Side-chain requirements for a minibinder against an OmpW/AlkL family protein

The site considered here, on an OmpW/AlkL family protein from Pluralibacter gergoviae, poses a problem of mixed chemistry. A helix and several strands present a largely hydrophobic surface, interrupted by hydroxyl groups and bordered by arginines. A binder has to cover the nonpolar area without leaving these polar groups buried and unpaired.

Target sequence: MQINIKRVTSLLLISMTAVLINKPAVGAENFSDNNRWWVRAGPAFIAFDEGVRMSVTGHHVPGAGLKVKNNLALLSEFGYRLTPAWSLGLTVGVPPTTSLHSRGSIAQAGRVGKVTYAPAALTLQYQFNQLGDFHPYLGAGPAFMRVFNTHDDAVKSLHVKNAWGAVMQAGAEYQLTERFGVFLDVKKLILRTDASGYMNGARTHARVRLDPLVVQTGIALHF

Starting binder sequence: SDDDEEKLKKAARQLKEILETMRKIIALTRELDRLLEEYERARGTDPERAKELARQIREVGKKLYKEEVKLAYLVMAYIQSD

This is the structural model for those sequences.
């Protein structure tokens, strides 16, 4: 899995074109010291860039792989405008459940289990306000993944640790009406974790790269 | 080459679908705003009108959510392409 930077750039450009073509008469004059709080909410797709280093009874398993199924989640980002351009934002969501599948040399084990988890990210964001009602933004900060529950399949007593890491964020808001804006948000996270349990009765451990890509769309409110 | 031409045609189709979905989202969001304003005016004075407006708000909201999910899918697919 890879991110195509040229396509991200073209997506930003086409978003600007869509905004300019649909020129409503909505003023941007109220992005001052009033309405400092904001929320972005909507559906998100989470796609993982997974990798694994696995051992069984302390012995490395060459060629072992892992697939973490992509999923749909509902996320919200709550934020506060520190200045007209700078904000803090906290992203949280309803915990999705995903399935883990063996790949590579262990592919015949099938489904490893399921994990219910919640991502969280705290970002410092810079918003570009010179383009009328179109407000692209960039952000970065720490990220956290909390594991709430697991369900065993091929790996018994499956345990997946919470993870800490970092996030890079790029997106845009467009103010459409006095009440609502729309947004498109892309986050790339760097998250690593450890998973353990028993496979065919043998103690199993895996160091897992998750590194999810999160694409979210939805509605923005400033109040 | 033919391979390069096919990749460009695929990318163009993806971007066209993204743009069309963005247009729908914009239109639906504006419609939702109009309905919410009408609902606020009818609430407390015209209960049958308010009830019908609430139904329309829910229908527009469902359509909007559906398009938002579609846009997220399209964007994810586009930025992860070869």
């Amino acid at each position: 899995m890879q991110i195509n930077i040229k396509r991200v750039t073209s997506l930003l450009l086409i978003s600007m074109t869509a905004v300019l073509i649909n020129k409503p008469a909505v003023g941007a004059e109220n992005f001052s010291d009033n309405n400092r709080w904001w929320v972005r909410a909507g559906p998100a797709f989470i796609a993982f860039d997974e990798g694994v280093r696995m051992s069984v009874t302390g012995h490395h398993v060459p060629g072992a792989g892992l697939k973490v199924k992509n999923n749909l989640a509902l996320l919200s980002e709550f934020g506060y405008r520190l200045t007209p351009a700078w904000s803090l934002g906290l992203t949280v969501g309803v915990p999705p459940t995903t399935s883990l599948h063996s790949r590579g040399s262990i592919a015949q084990a099938g489904r490893v289990g399921k994990v219910t988890y919640a991502p969280a990210a705290l970002t410092l964001q810079y918003q570009f306000n010179q383009l009328g009602d179109f407000h692209p933004y960039l952000g970065a900060g720490p990220a956290f993944m909390r594991v709430f529950n697991t369900h065993d399949d091929a790996v018994k007593s499956l345990h997946v640790k919470n993870a800490w890491g970092a996030v890079m964020q790029a997106g845009a808001e467009y103010q459409l009406t006095e009440r609502f804006g729309v947004f498109l948000d892309v986050k790339k996270l760097i998250l690593r974790t450890d998973a353990s349990g028993y496979m065919n009765g043998a103690r199993t451990h895996a160091r897992v790269r998750l590194d999810p890509l999160v694409v979210q769309t939805g509605i923005a409110l400033h109040f | 080459s033919d391979d390069d031409e096919e990749k460009l045609k695929k990318a163009a189709r993806q971007l066209k679908e993204i743009l069309e979905t963005m247009r729908k989202i914009i239109a639906l969001t504006r419609e939702l705003d109009r309905l919410l304003e009408e609902y606020e005016r009818a609430r407390g004075t015209d209960p049958e009108r308010a009830k019908e407006l609430a139904r329309q708000i829910r229908e527009v909201g469902k359509k909007l959510y559906k398009e938002e999910v579609k846009l997220a899918y399209l964007v994810m697919a586009y930025i992860q392409s070869d």

The binder has 82 residues and meets the target with two helices. Each variant is made from, and compared with, the parent sequence, meaning the best design up to that point. All structures and changes in binding are computational predictions, and none has been confirmed by measurement.

(1) Against the target, the M76->D/I79->M variant is predicted to perform far worse than the parent sequence. In the second helix of the parent, M76 rests on target F45, A47, L213 and V215, while I79 lies against target V8, V186 and L213 and shares a backbone hydrogen bond with target N4. The variant cannot be placed reliably on the target. Burying a carboxylate among nonpolar residues is a plausible cause, although the effects of the two substitutions cannot be separated.

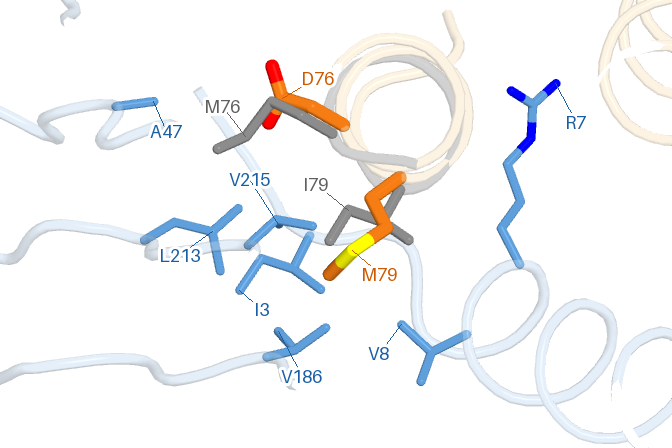
M76->D/I79->M overlaid on the parent pose, with old side chains in gray, new ones in orange and target residues, including V8, A47, V186, L213 and V215, in blue. These views use one predicted model apiece and draw its polar contacts as dashes; the description keeps to bonds found in a majority of the models.

(2) In the I79->V variant, predicted recognition of the target is essentially unchanged. Valine, one carbon smaller, keeps the backbone hydrogen bond to target N4 and the contact with V8 but no longer reaches V186 or L213. Elsewhere, binder V69 shifts from target F45 to L72. The reduced packing carries no evident cost in this background, and the parent sequence is retained.

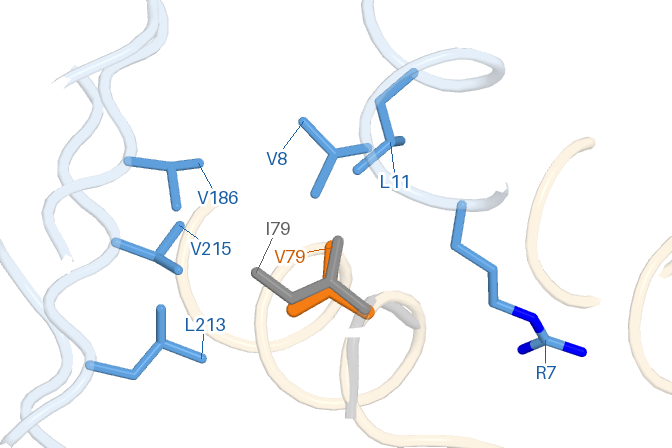
I79->V beside target V8, L11, V186 and L213.

(3) Next to the parent sequence, the T29->L/D33->A variant is expected to bind far worse. In the first helix of the parent, T29 sits against target L176, F180 and V182, while D33 touches target T177 and F180 and forms a salt bridge with R179. No dependable bound arrangement emerges for the variant. Alanine cannot supply the charge pair, and leucine may crowd the space that threonine occupies, so either or both could be responsible.

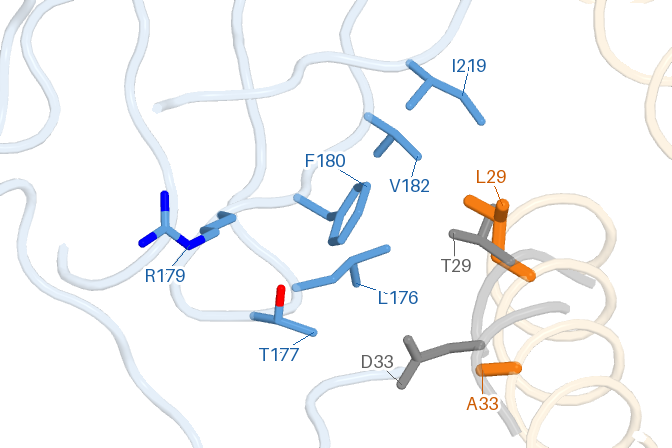
T29->L/D33->A with target L176, T177, R179, F180 and V182.

(4) Examined in silico, V69->I appears to make little difference. The binder's valine contacts target P43 and F45, whereas isoleucine contacts P43 and L72. Exchanging one hydrophobic neighbor for another probably leaves burial much the same, and the substitution is not kept.

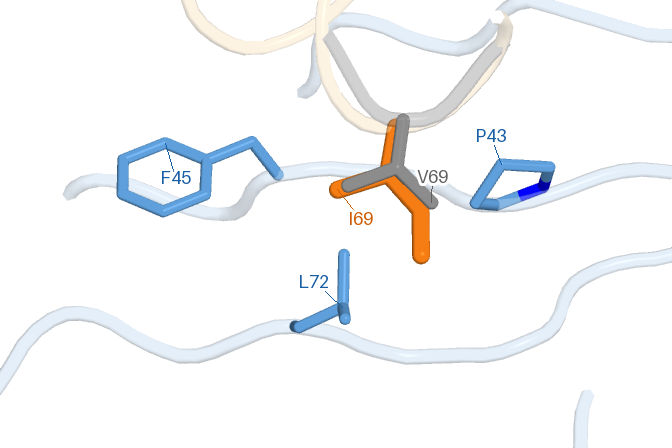
V69->I among target P43, F45 and L72.

(5) The R30->H variant is predicted to perform better against the target than the parent sequence. Arginine at this position in the first helix only grazes target N22, P24 and L176, while histidine settles against K23 and L176. Further contacts appear between binder I26 and target V19, binder L32 and target F180, and binder V69 and target L72. A compact, mostly neutral ring may fit beside the target's lysine more readily than a long, positively charged chain does. This variant becomes the parent sequence.

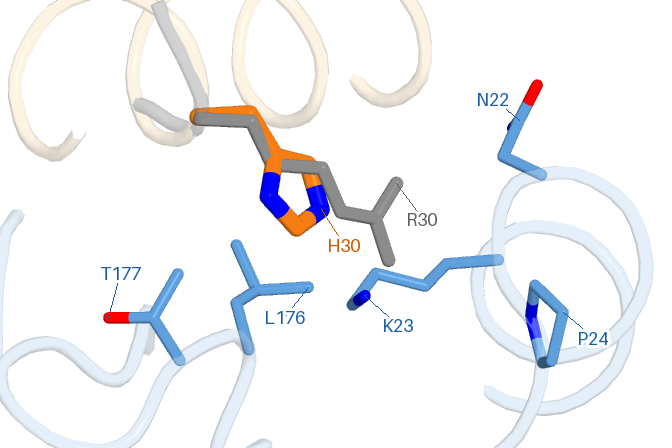
R30->H near target N22, K23, P24 and L176.

(6) In the Y78->W variant, modelled recognition of the target remains about the same. Tyrosine, late in the binder's second helix, lies along target R7 and hydrogen bonds to both R7 and S10. Tryptophan preserves the interactions with target R7 and loses the bond to S10, but adds a bond to the R7 backbone and a contact with L11. These changes appear to balance, and the parent sequence keeps its tyrosine.

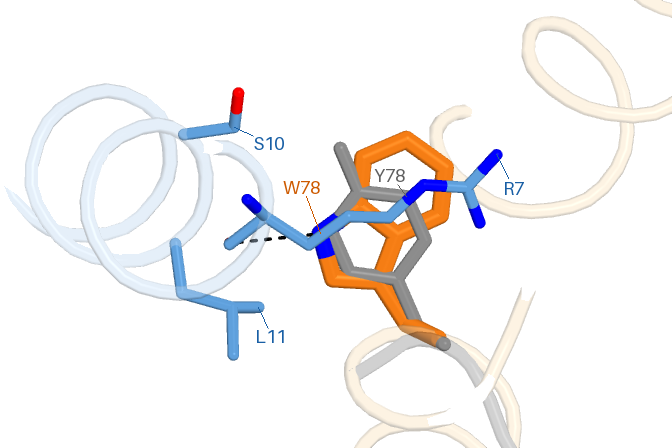
Y78->W alongside target R7, S10 and L11.

(7) Relative to the parent sequence, which now carries H30, the I79->V variant is predicted to bind worse. Valine retains the backbone hydrogen bond to target N4 but this time loses V8 as well as V186 and L213. Binder T29 also parts from target V182. The more complete loss of packing may explain why a substitution tolerated in variant 2 is costly here, a reminder that tolerance need not transfer between backgrounds.

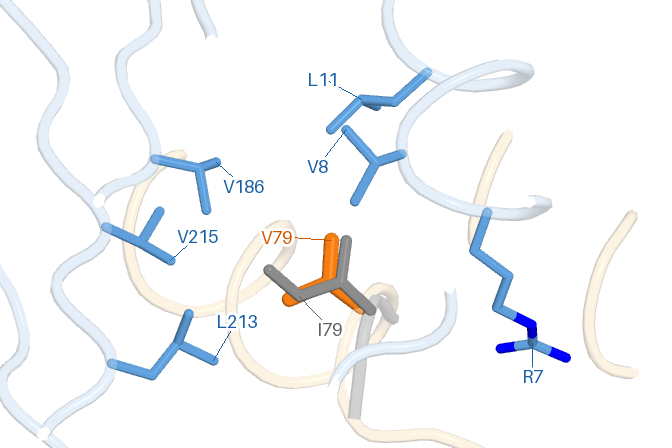
I79->V with target R7, V8, V186 and L213.

(8) Assessed computationally, I79->T looks like a large step down in binding. As in variant 7, only the backbone bond to target N4 survives at this position, and binder T29 loses target V182. Contacts alone therefore do not explain why threonine fares worse than valine. The two are similar in shape, which suggests an added penalty for bringing a hydroxyl group into nonpolar surroundings.

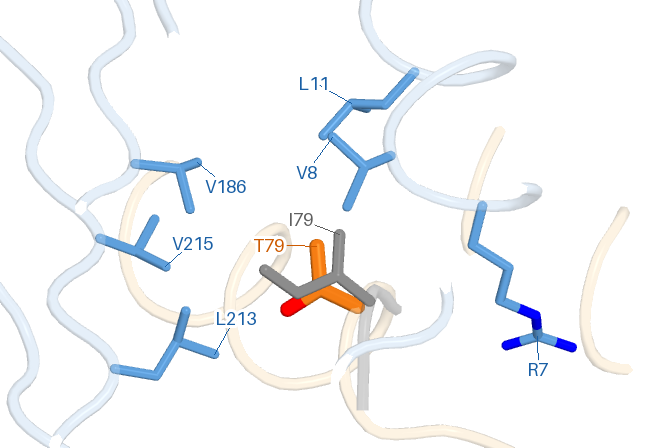
I79->T beside target V8, L11, V186 and L213.

(9) Against the target, the computed performance of the E68->D variant falls far below that of the parent sequence. Glutamate, in the binder's second helix, lies across target P43, T217 and G218, hydrogen bonding to T217 and to the backbone of G218. Aspartate keeps only the contact with target P43, and binder I26 loses target V19. Being one methylene shorter, it probably holds a charge near the surface without reaching the partners that would compensate for lost hydration.

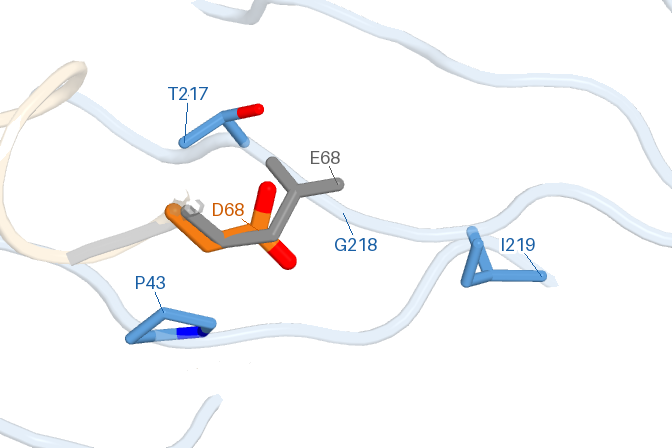
E68->D with target P43, T217, G218 and I219.

(10) In the L15->F variant, predicted recognition of the target is poorer. Leucine and phenylalanine both contact target I14 from the binder's first helix, and binder H30 even gains a contact with target P24. The contacts offer no explanation, although the rigid aromatic ring may be harder to accommodate.

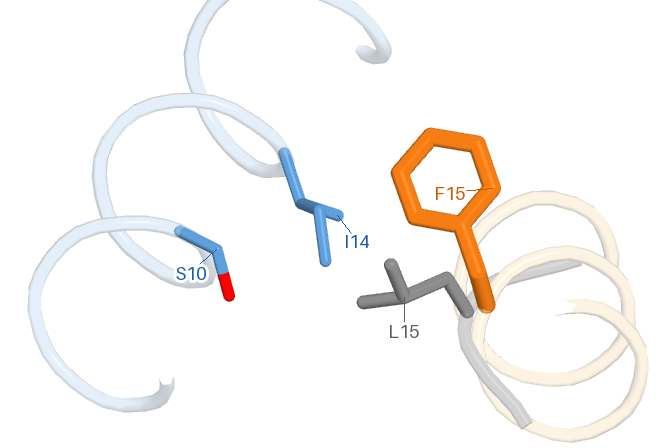
L15->F next to target S10 and I14.

(11) Compared with the parent sequence, the A11->E/E68->G variant is expected to bind about equally well. In the binder's first helix, A11 scarcely reaches target R7, whereas E11 lies against it and forms a salt bridge. Binder G68, however, gives up the glutamate's hydrogen bonds and only brushes target P43 and T217. Elsewhere, binder T29 gains target I219, binder I79 gains target L11, and binder Y78 trades its hydrogen bond to target S10 for simple packing. The new salt bridge may offset the loss, or glycine may be less harmful than aspartate because it strands no charge. Neither substitution is carried forward.

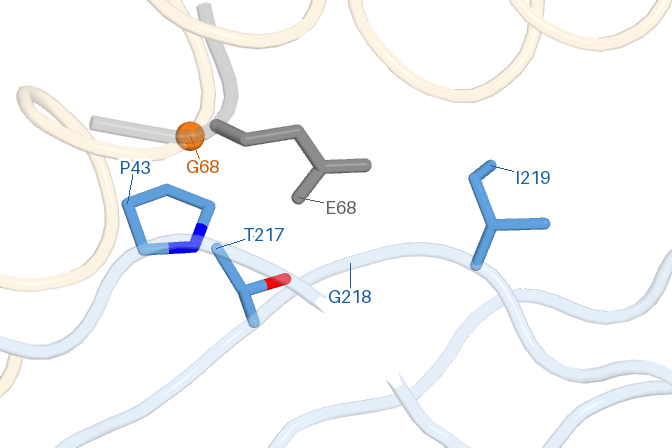
E68->G near target P43, T217 and G218.

(12) In silico, L32->H/S81->A appears to weaken binding severely. In the parent, L32 in the first helix leans on target F180, and S81 in the terminal loop hydrogen bonds to target R7. The variant yields no trustworthy model of the complex. Histidine is a more polar partner for the phenyl ring, and alanine lacks the serine hydroxyl, but the loss cannot be assigned to either alone.

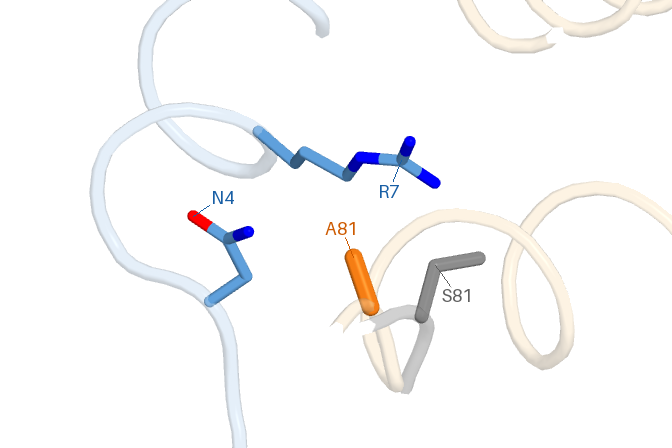
S81->A overlaid on the parent pose, with target N4 and R7.

(13) The I79->Y variant is predicted to perform far worse against the target than the parent sequence. The binder's isoleucine fits among target V8, V186 and L213, whereas with tyrosine the binder's placement becomes uncertain. A bulky ring ending in a hydroxyl probably exceeds the available space. Taken with the valine and threonine variants, this suggests a position sensitive to both size and polarity.

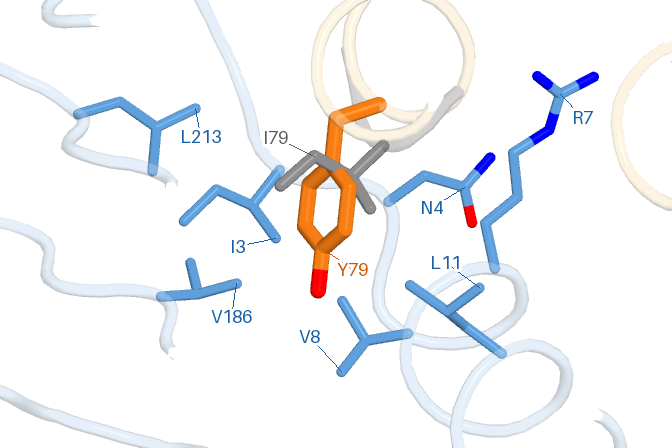
I79->Y overlaid on the parent pose, among target N4, V8, V186 and L213.

(14) In the M22->T variant, computed recognition of the target is intact. Methionine reaches from the binder's first helix to target S15 and A18, while threonine makes no persistent contact. Binder I26 also loses target V19, and binder V75 loses target L11. These contacts seem dispensable here, but with no gain the parent sequence stands.

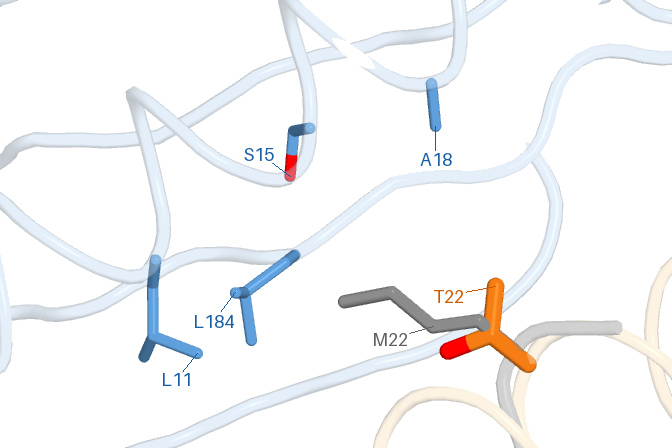
M22->T with target L11, S15, A18 and L184.

(15) Next to the parent sequence, the E40->D/V75->A variant is predicted to bind better. E40, in the binder's first helix, pairs with target R179 in the starting design but has no stable contact in the current parent, and aspartate restores that salt bridge. In the second helix, binder V75 touches target L11, L184 and V215, of which alanine keeps only L11. Binder I79 gains a contact with target R7. The shorter acid may position its charge better, and alanine may let the helix settle differently, but neither is tested alone. Both substitutions are carried forward.

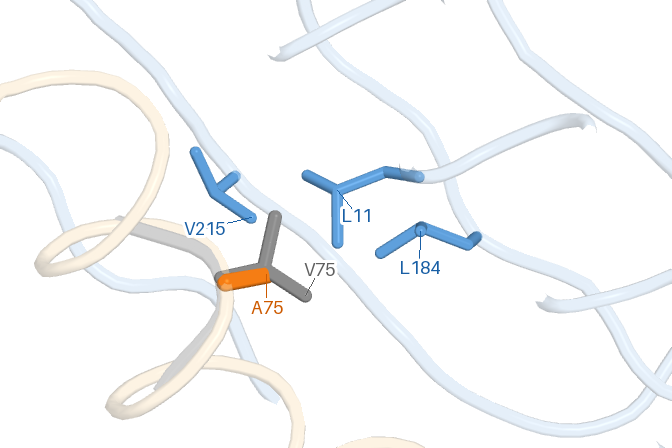
V75->A facing target L11, L184 and V215.

The best design overall is R30->H/E40->D/V75->A. It is predicted to bind far better than the starting design, and its interface is modelled with confidence.

Final binder sequence: SDDDEEKLKKAARQLKEILETMRKIIALTHELDRLLEEYDRARGTDPERAKELARQIREVGKKLYKEEVKLAYLAMAYIQSD

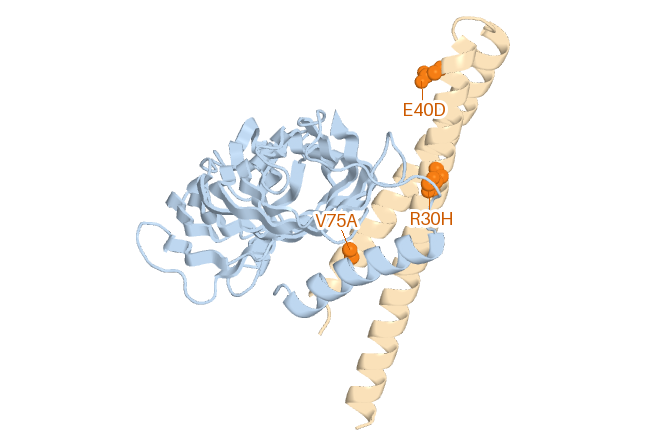
The whole final complex, with the target in pale blue, the binder in pale orange and the side chains from R30->H/E40->D/V75->A as orange spheres.

The predictions favor a binder whose second helix covers the hydrophobic strands with well-fitted side chains. The clearest case is binder position 79, where isoleucine suits target V8, V186 and L213. Binder M76 covers the adjoining surface around target F45 and V215, although its importance is inferred from a paired substitution. At binder position 68, glutamate has the reach to bond with target T217 and G218, and glycine is seen to be tolerated only in company with E11.

Along the binder's first helix, the predictions favor histidine over arginine at position 30, beside target L176, and leucine over phenylalanine at 15. Paired substitutions also support keeping binder T29 and L32 against target F180, and aspartates at 33 and 40 opposite target R179, with D40 accompanied by A75. Binder positions 22, 69 and 78 accept the replacements tried. The choices to avoid, on these predictions, are a smaller, polar or aromatic residue at 79, a shortened acid at 68 and, more tentatively, a buried charge at 76.